Stepwise mutation of a minibinder against a Chloroflexota monooxygenase

The target is antibiotic biosynthesis monooxygenase from a Chloroflexota bacterium, or possibly one domain of it: MAAKILIQRKIKPDCLGNLLELSLKLRSVAVKQPGYISGETLVSSEHDHIHLIISTWRNLNDWKAWEDNTERKEISKEIDKLLEEPSKIDAFIDLYGAGSG

The starting binder is a 69-residue minibinder with two helices: MQEEEEEEQEEREDRILERDFREMFRYLRLRRYRARRRGGNPKERRSVDKLYRRFYRLFDEFMRRRRRS

Co-folded model of the target and the binder:
Amino acid sequence: MAAKILIQRKIKPDCLGNLLELSLKLRSVAVKQPGYISGETLVSSEHDHIHLIISTWRNLNDWKAWEDNTERKEISKEIDKLLEEPSKIDAFIDLYGAGSG
Amino acid sequence: MQEEEEEEQEEREDRILERDFREMFRYLRLRRYRARRRGGNPKERRSVDKLYRRFYRLFDEFMRRRRRS
Repeated sequence: MAAKILIQRKIKPDCLGNLLELSLKLRSVAVKQPGYISGETLVSSEHDHIHLIISTWRNLNDWKAWEDNTERKEISKEIDKLLEEPSKIDAFIDLYGAGSG
Repeated sequence: MQEEEEEEQEEREDRILERDFREMFRYLRLRRYRARRRGGNPKERRSVDKLYRRFYRLFDEFMRRRRRS
């Protein structure tokens, strides 16, 4: 039912401020999307340039629609310039609720 | 009727974004505290102060726009 999307980012030196600003911009668009529930941003306890975002959506299809969203893609392209490598994105659904609707 | 539902959704969106800003400020304050402790890096202190001011301006602008909507 609910989908949780884990997004890991490794931020280049001196890019934190621009990354945080673009992340806020991205969230401001995401909150308007059908099915958006919440977002949580974490930083690695050992590597403070590694961030993890946990994004929760009503269902996987709503996440997939957001993933294909043009504005998301445009902002993500700018974010990618600030990363040591492309964001690592993994989508998860509840093990015991998989396929329930 | 539709105007009330749209207003409630917008208020929810604003609360989510406001929470993000507040969490970001908490994070920056912690970094500033760590940078000011014994053995802290002077460049890190300056960098964090700059980020704090930058994000305070963004937050102030966000609050002004959202209160008017």

The site centers on a helical stretch of the target, where hydrophobic L16, L20, L24 and V31 lie among charged E21, R27 and K32, bordered by strands and loops. All structures and binding outcomes here are computational estimates, and none has been measured. Each step mutates the best design so far, called the reference. Residues belong to the binder unless marked as the target's.

Step 1 combines R12I, R54Y and F55W. On helix 1, R12 hydrogen-bonds to the backbone of target Y36 and I37. On helix 2, R54 hydrogen-bonds to target N18 and pairs with target E21, while F55 rests on target G17, L20, E21 and L24. The prediction is reduced binding, so the reference stays. The variant has no reliable pose, perhaps because both arginines' polar bonds are gone or because tryptophan is too bulky.

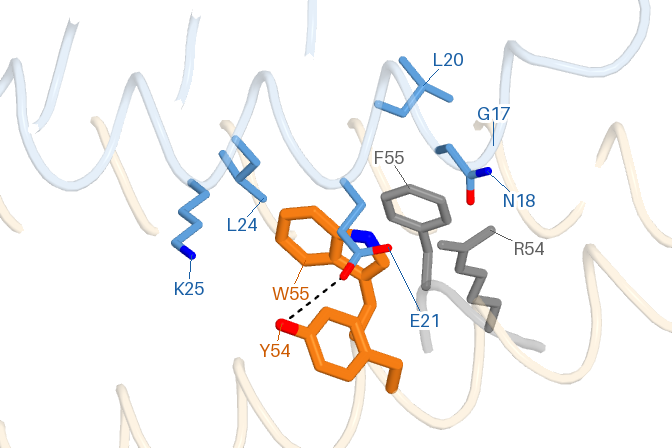
F55W and R54Y near target G17, N18, L20, E21 and L24, with old side chains gray, new ones orange and target residues blue. These views use one predicted model apiece and draw its polar contacts as dashes; the description keeps to bonds found in a majority of the models.

Step 2 makes L58K on helix 2, where leucine touches target E21. Predicted binding improves, and the variant becomes the reference. Lysine keeps the contact and adds a salt bridge to that glutamate, the likely source of the gain.

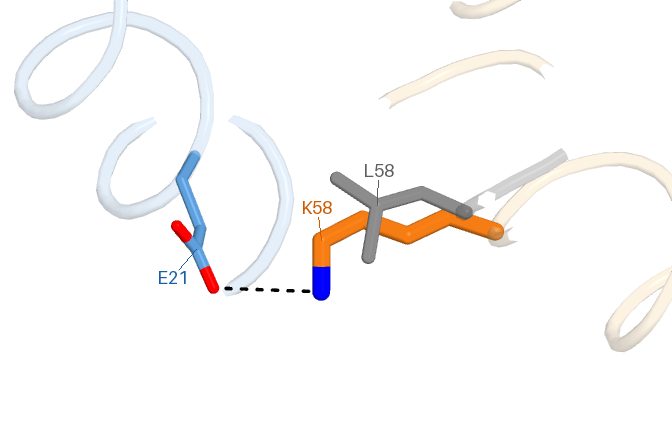
L58K beside target E21.

Step 3 combines E13T, L17F, D20H and R54P. E13, D20 and R54 form salt bridges with target K32, R27 and E21 respectively, and L17 lies against target R27, S28 and V31. The modelled complex shows greatly impaired binding, and the mutations are dropped. No dependable pose emerges. Lost charge pairing may contribute, as may proline's tendency to break a helix.

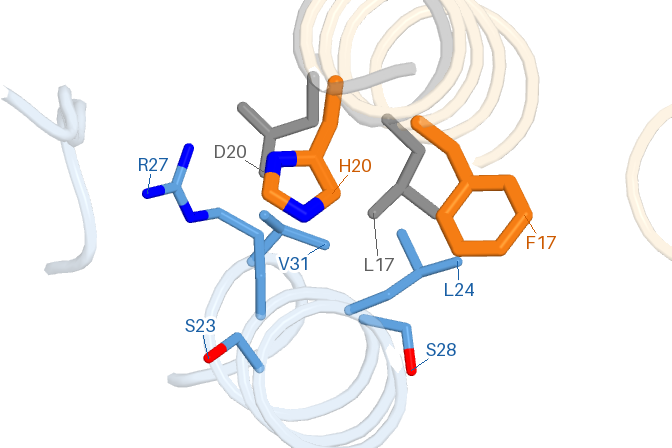
D20H and L17F near target S23, L24, R27, S28 and V31.

Step 4 tries E13V, V48A and S69Q. E13 touches target V31 and K32, while V48 on helix 2 and terminal S69 have no stable contact. The variant is expected to bind about as well as the reference, which stays. Valine touches both target residues without the salt bridge, suggesting that this bridge is dispensable.

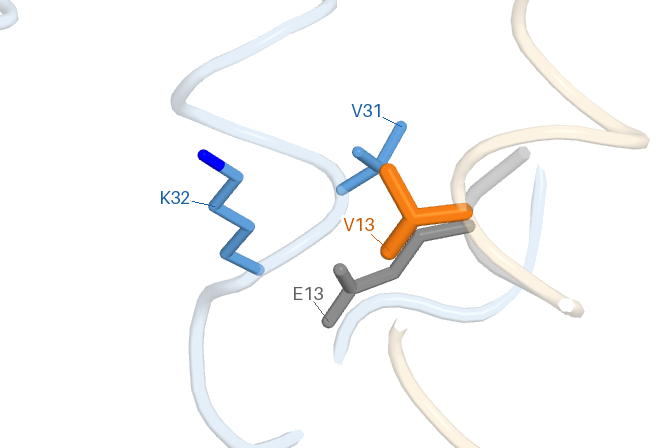
E13V beside target V31 and K32.

Step 5 makes Q9M, E13R and F21A on helix 1. Q9 grazes target V31, E13 pairs with target K32, and F21 covers target L24. The result is predicted to be a far poorer binder and is discarded. It cannot be placed with confidence. Arginine may repel target K32, and alanine may leave target L24 exposed.

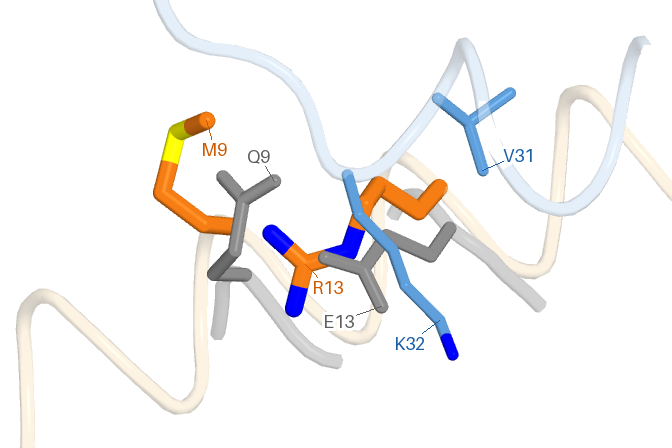
E13R and Q9M near target V31 and K32.

Step 6 tests E8A, at a helix 1 position with no lasting target contact. The prediction is essentially no effect, and the reference stays. Alanine makes no stable contact either, which probably explains the result.

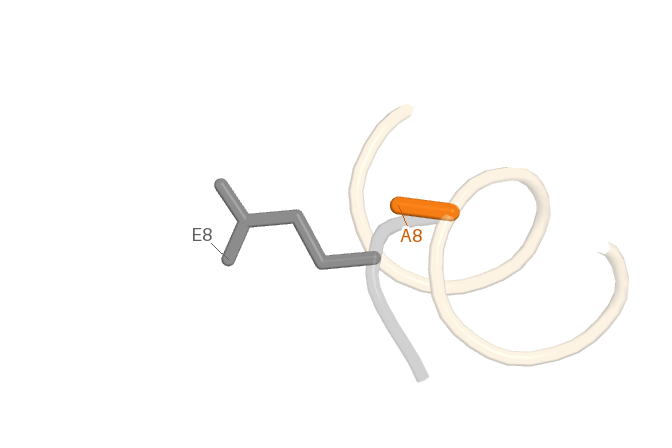
E8A, with no target residue near enough to draw.

Step 7 combines E13Q, I16A and M24F on helix 1. E13 pairs with target K32, I16 touches target V31 and Y36, and M24 spans target L20 and L24. Computed binding is severely impaired, so none is kept. Without a trustworthy pose the cause is uncertain, though trimming I16 plausibly removes useful hydrophobic packing.

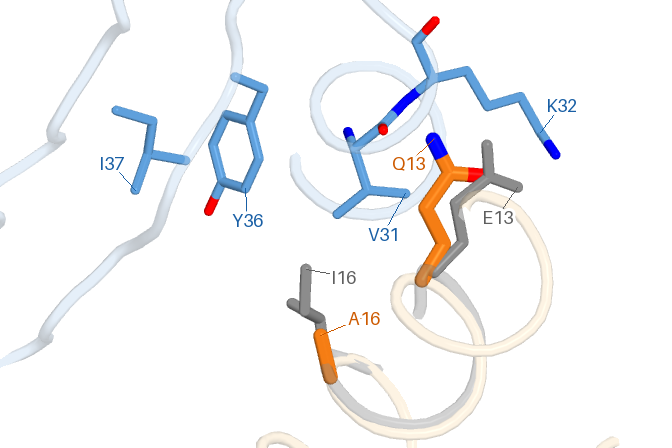
E13Q and I16A, laid onto the earlier design's pose, near target V31, K32, Y36 and I37.

Step 8 makes E13V, M24Y and L28F. E13 meets target V31 and K32, M24 lies on target L20 and L24, and L28, a turn further on, only brushes target L20. The modelled complex shows improved binding, and all three enter the reference. Y24 keeps the packing and hydrogen-bonds to the backbone of target L20, while F28 settles against that leucine. Since E13V looks neutral in step 4, the aromatic pair probably supplies the gain, although contacts also shift elsewhere.

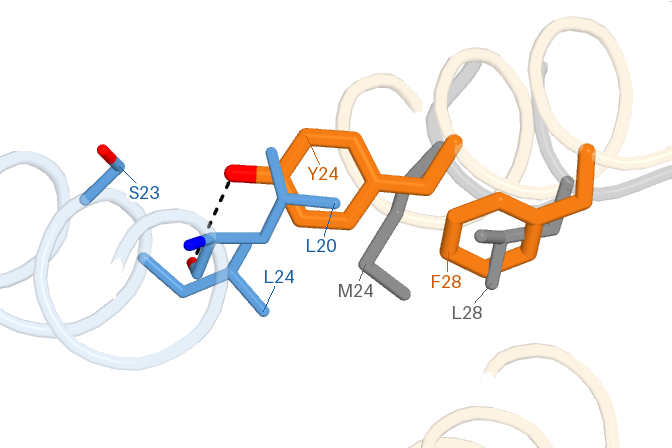
M24Y and L28F near target L20, S23 and L24.

Step 9 combines D20E, Y24I, Y27V and F55Y. D20 pairs with target R27, and Y24 and F55 both contact target L20 and L24. Y27, on helix 1, touches target L16, V43 and H51, and hydrogen-bonds to that histidine and the backbone of target D48. The variant is expected to bind far less well than the reference and is set aside. No convincing pose results. Replacing two tyrosines with short, branched side chains may cost both reach and hydrogen bonds, but no mutation is isolated.

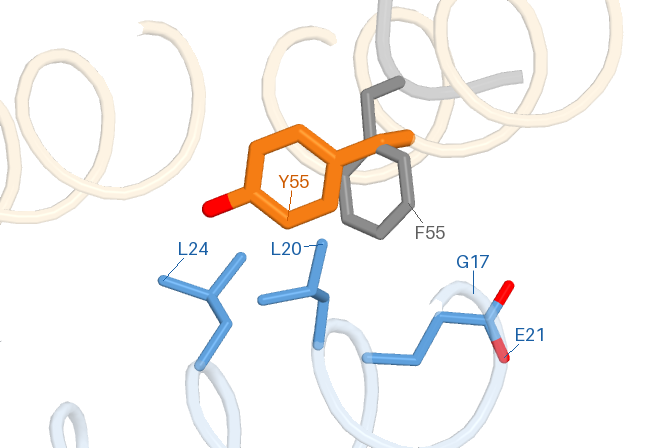
F55Y near target G17, L20, E21 and L24.

Step 10 tests Y27F, removing only the hydroxyl that bonds to target D48 and H51. This is predicted to make a much poorer binder, so tyrosine stays. The ring still touches target L16 and V43, but both hydrogen bonds vanish, suggesting that packing alone is insufficient here.

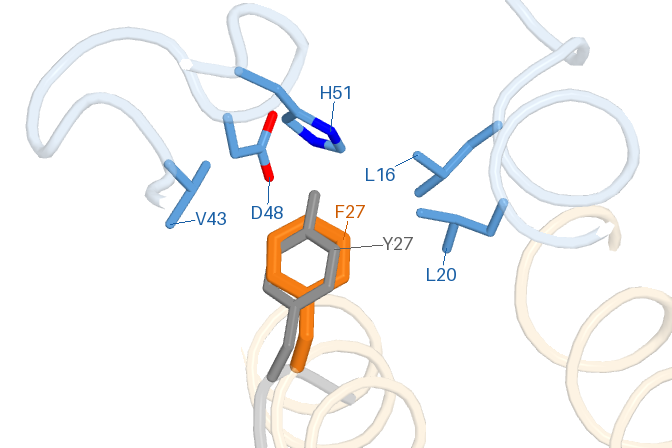
Y27F among target L16, L20, V43, D48 and H51.

Step 11 makes Q9L, E23Q and E61A. Q9 lightly touches target K32, while E23 on helix 1 and E61 on helix 2 lack stable contacts. The prediction is enhanced binding, and all three are carried forward. L9 lies against target K32, Q23 just reaches target T41, and R12 and V13 gain packing on target V31 and S28 respectively. A snugger fit at this end of helix 1 may explain the gain, though removing negative charge could also matter.

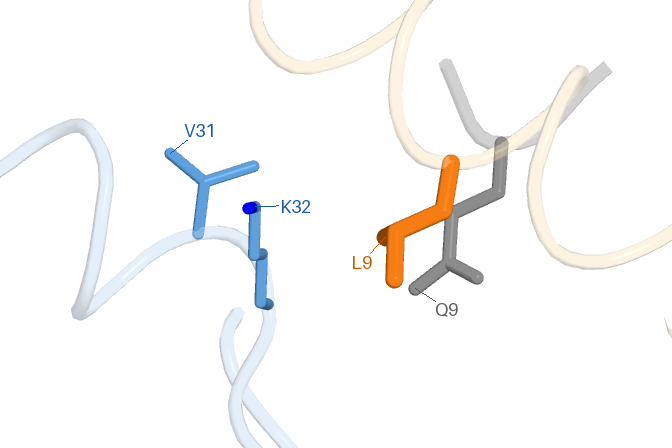
Q9L beside target V31 and K32.

Step 12 tries Y24L, F28L and K58Y. Y24 and F28 both sit on target L20, and K58 pairs with target E21. The modelled complex shows sharply impaired binding, and the reference stays. L24 of the binder loses the backbone hydrogen bond, L28 loses stable contact, and Y58 trades the salt bridge for a hydrogen bond. A looser hold around target L20 is a likely cause, consistent with step 8.

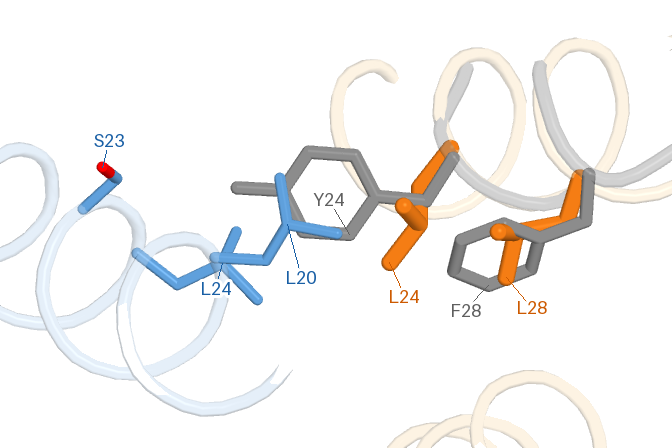
Y24L and F28L near target L20, S23 and L24.

Step 13 combines Q2S, F21Y, K58L and R67A. F21 covers target L24, K58 pairs with target E21, and Q2 and R67, near the chain ends, have no stable contacts. Predicted binding improves, and this variant becomes the reference. Y21 and L58 keep the same partners, but the salt bridge from step 2 is gone. The contacts do not explain the gain, and the other mutations may be masking a cost of K58L.

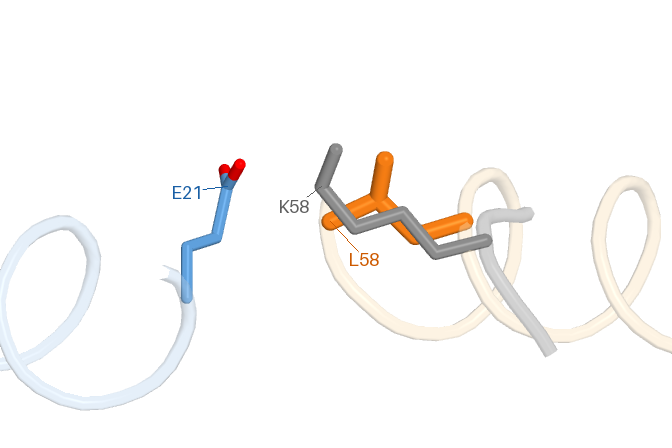
K58L beside target E21.

Step 14 tests Y24S, where tyrosine covers target L20 and L24 and bonds to the former's backbone. The variant is expected to bind far more weakly than the reference and is dropped. It has no reliable pose. Serine retains a hydroxyl but is probably too short to reach that backbone or cover the leucines.

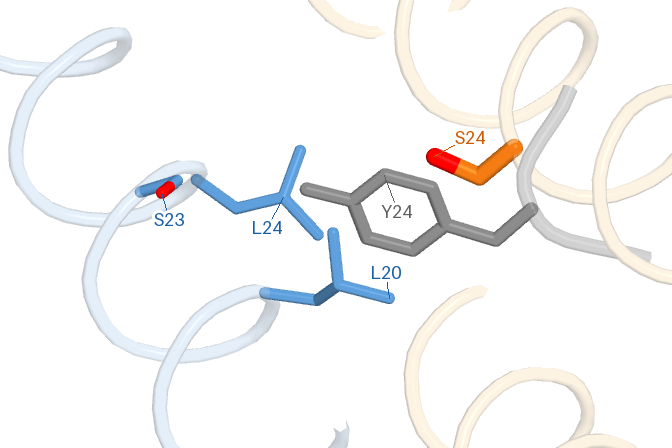
Y24S near target L20, S23 and L24.

Step 15 makes S47K on helix 2, where serine has no persistent target contact. This is predicted to leave the binder about unchanged, and it is not kept. Lysine forms a salt bridge with target D14, but at the edge of the site, competition from water may cancel the benefit.

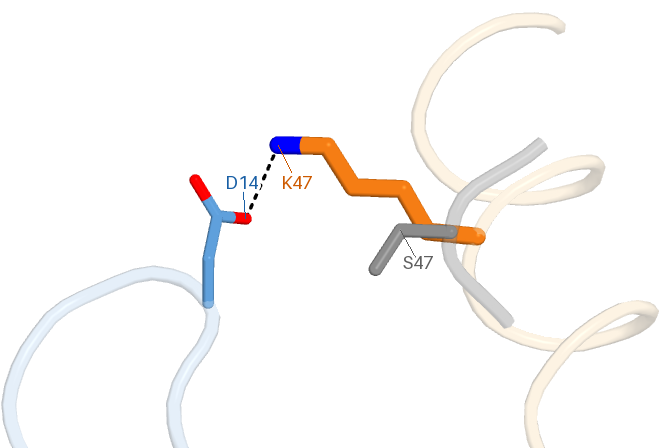
S47K beside target D14.

Step 16 tests Y27K, replacing the tyrosine that engages target L16, V43, D48 and H51. The prediction is greatly reduced binding, so the reference stays. Lysine touches target V43 and hydrogen-bonds to the backbone of target T41, which apparently cannot make up for the lost ring and hydroxyl.

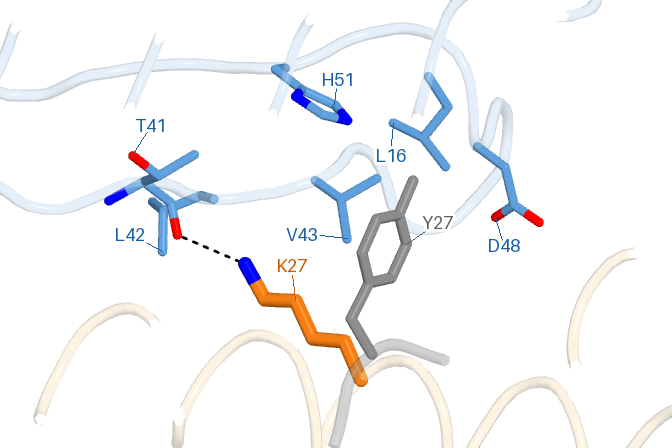
Y27K among target L16, T41, V43, D48 and H51.

The best design comes from step 13 and carries Q2S, Q9L, E13V, F21Y, E23Q, M24Y, L28F, E61A and R67A. Its interface is modelled with confidence, and it is predicted to bind far better than the start: MSEEEEEELEERVDRILERDYRQYFRYFRLRRYRARRRGGNPKERRSVDKLYRRFYRLFDAFMRRRARS

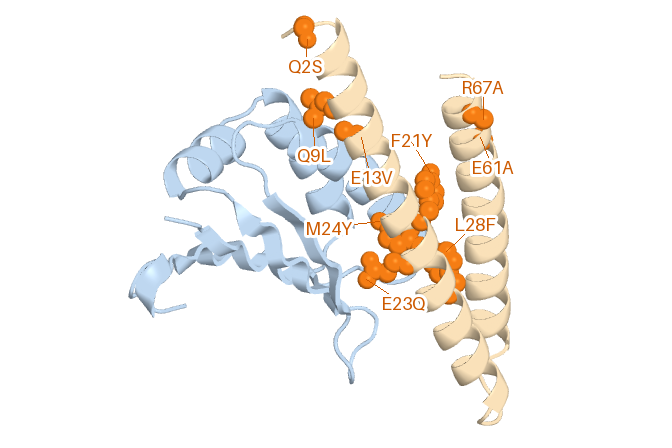
The final complex, with the target pale blue, the binder pale orange and side chains that differ from the start as orange spheres.

Against this target, the predictions most clearly favor tyrosines at binder positions 24 and 27, each combining ring packing with hydrogen bonding. Y24 covers target L20 and L24 and bonds to the backbone, while Y27 lies on target L16 and V43 and bonds to target D48 and H51.

With less certainty, because these positions change only in groups, the predictions favor hydrophobic side chains at 9, 13, 16 and 17 along the target helix toward its V31 and K32, and aromatics at 21, 28 and 55 around target L20 and L24. They also favor keeping R12 on the backbone of target I37, D20 opposite target R27, and R54 opposite target E21. Position 58 accepts lysine or leucine, and an extra peripheral salt bridge need not help. The changes to avoid are shortening either key tyrosine, removing the Y27 hydroxyl and, more tentatively, cutting packed residues down to alanine or putting proline in an interface helix.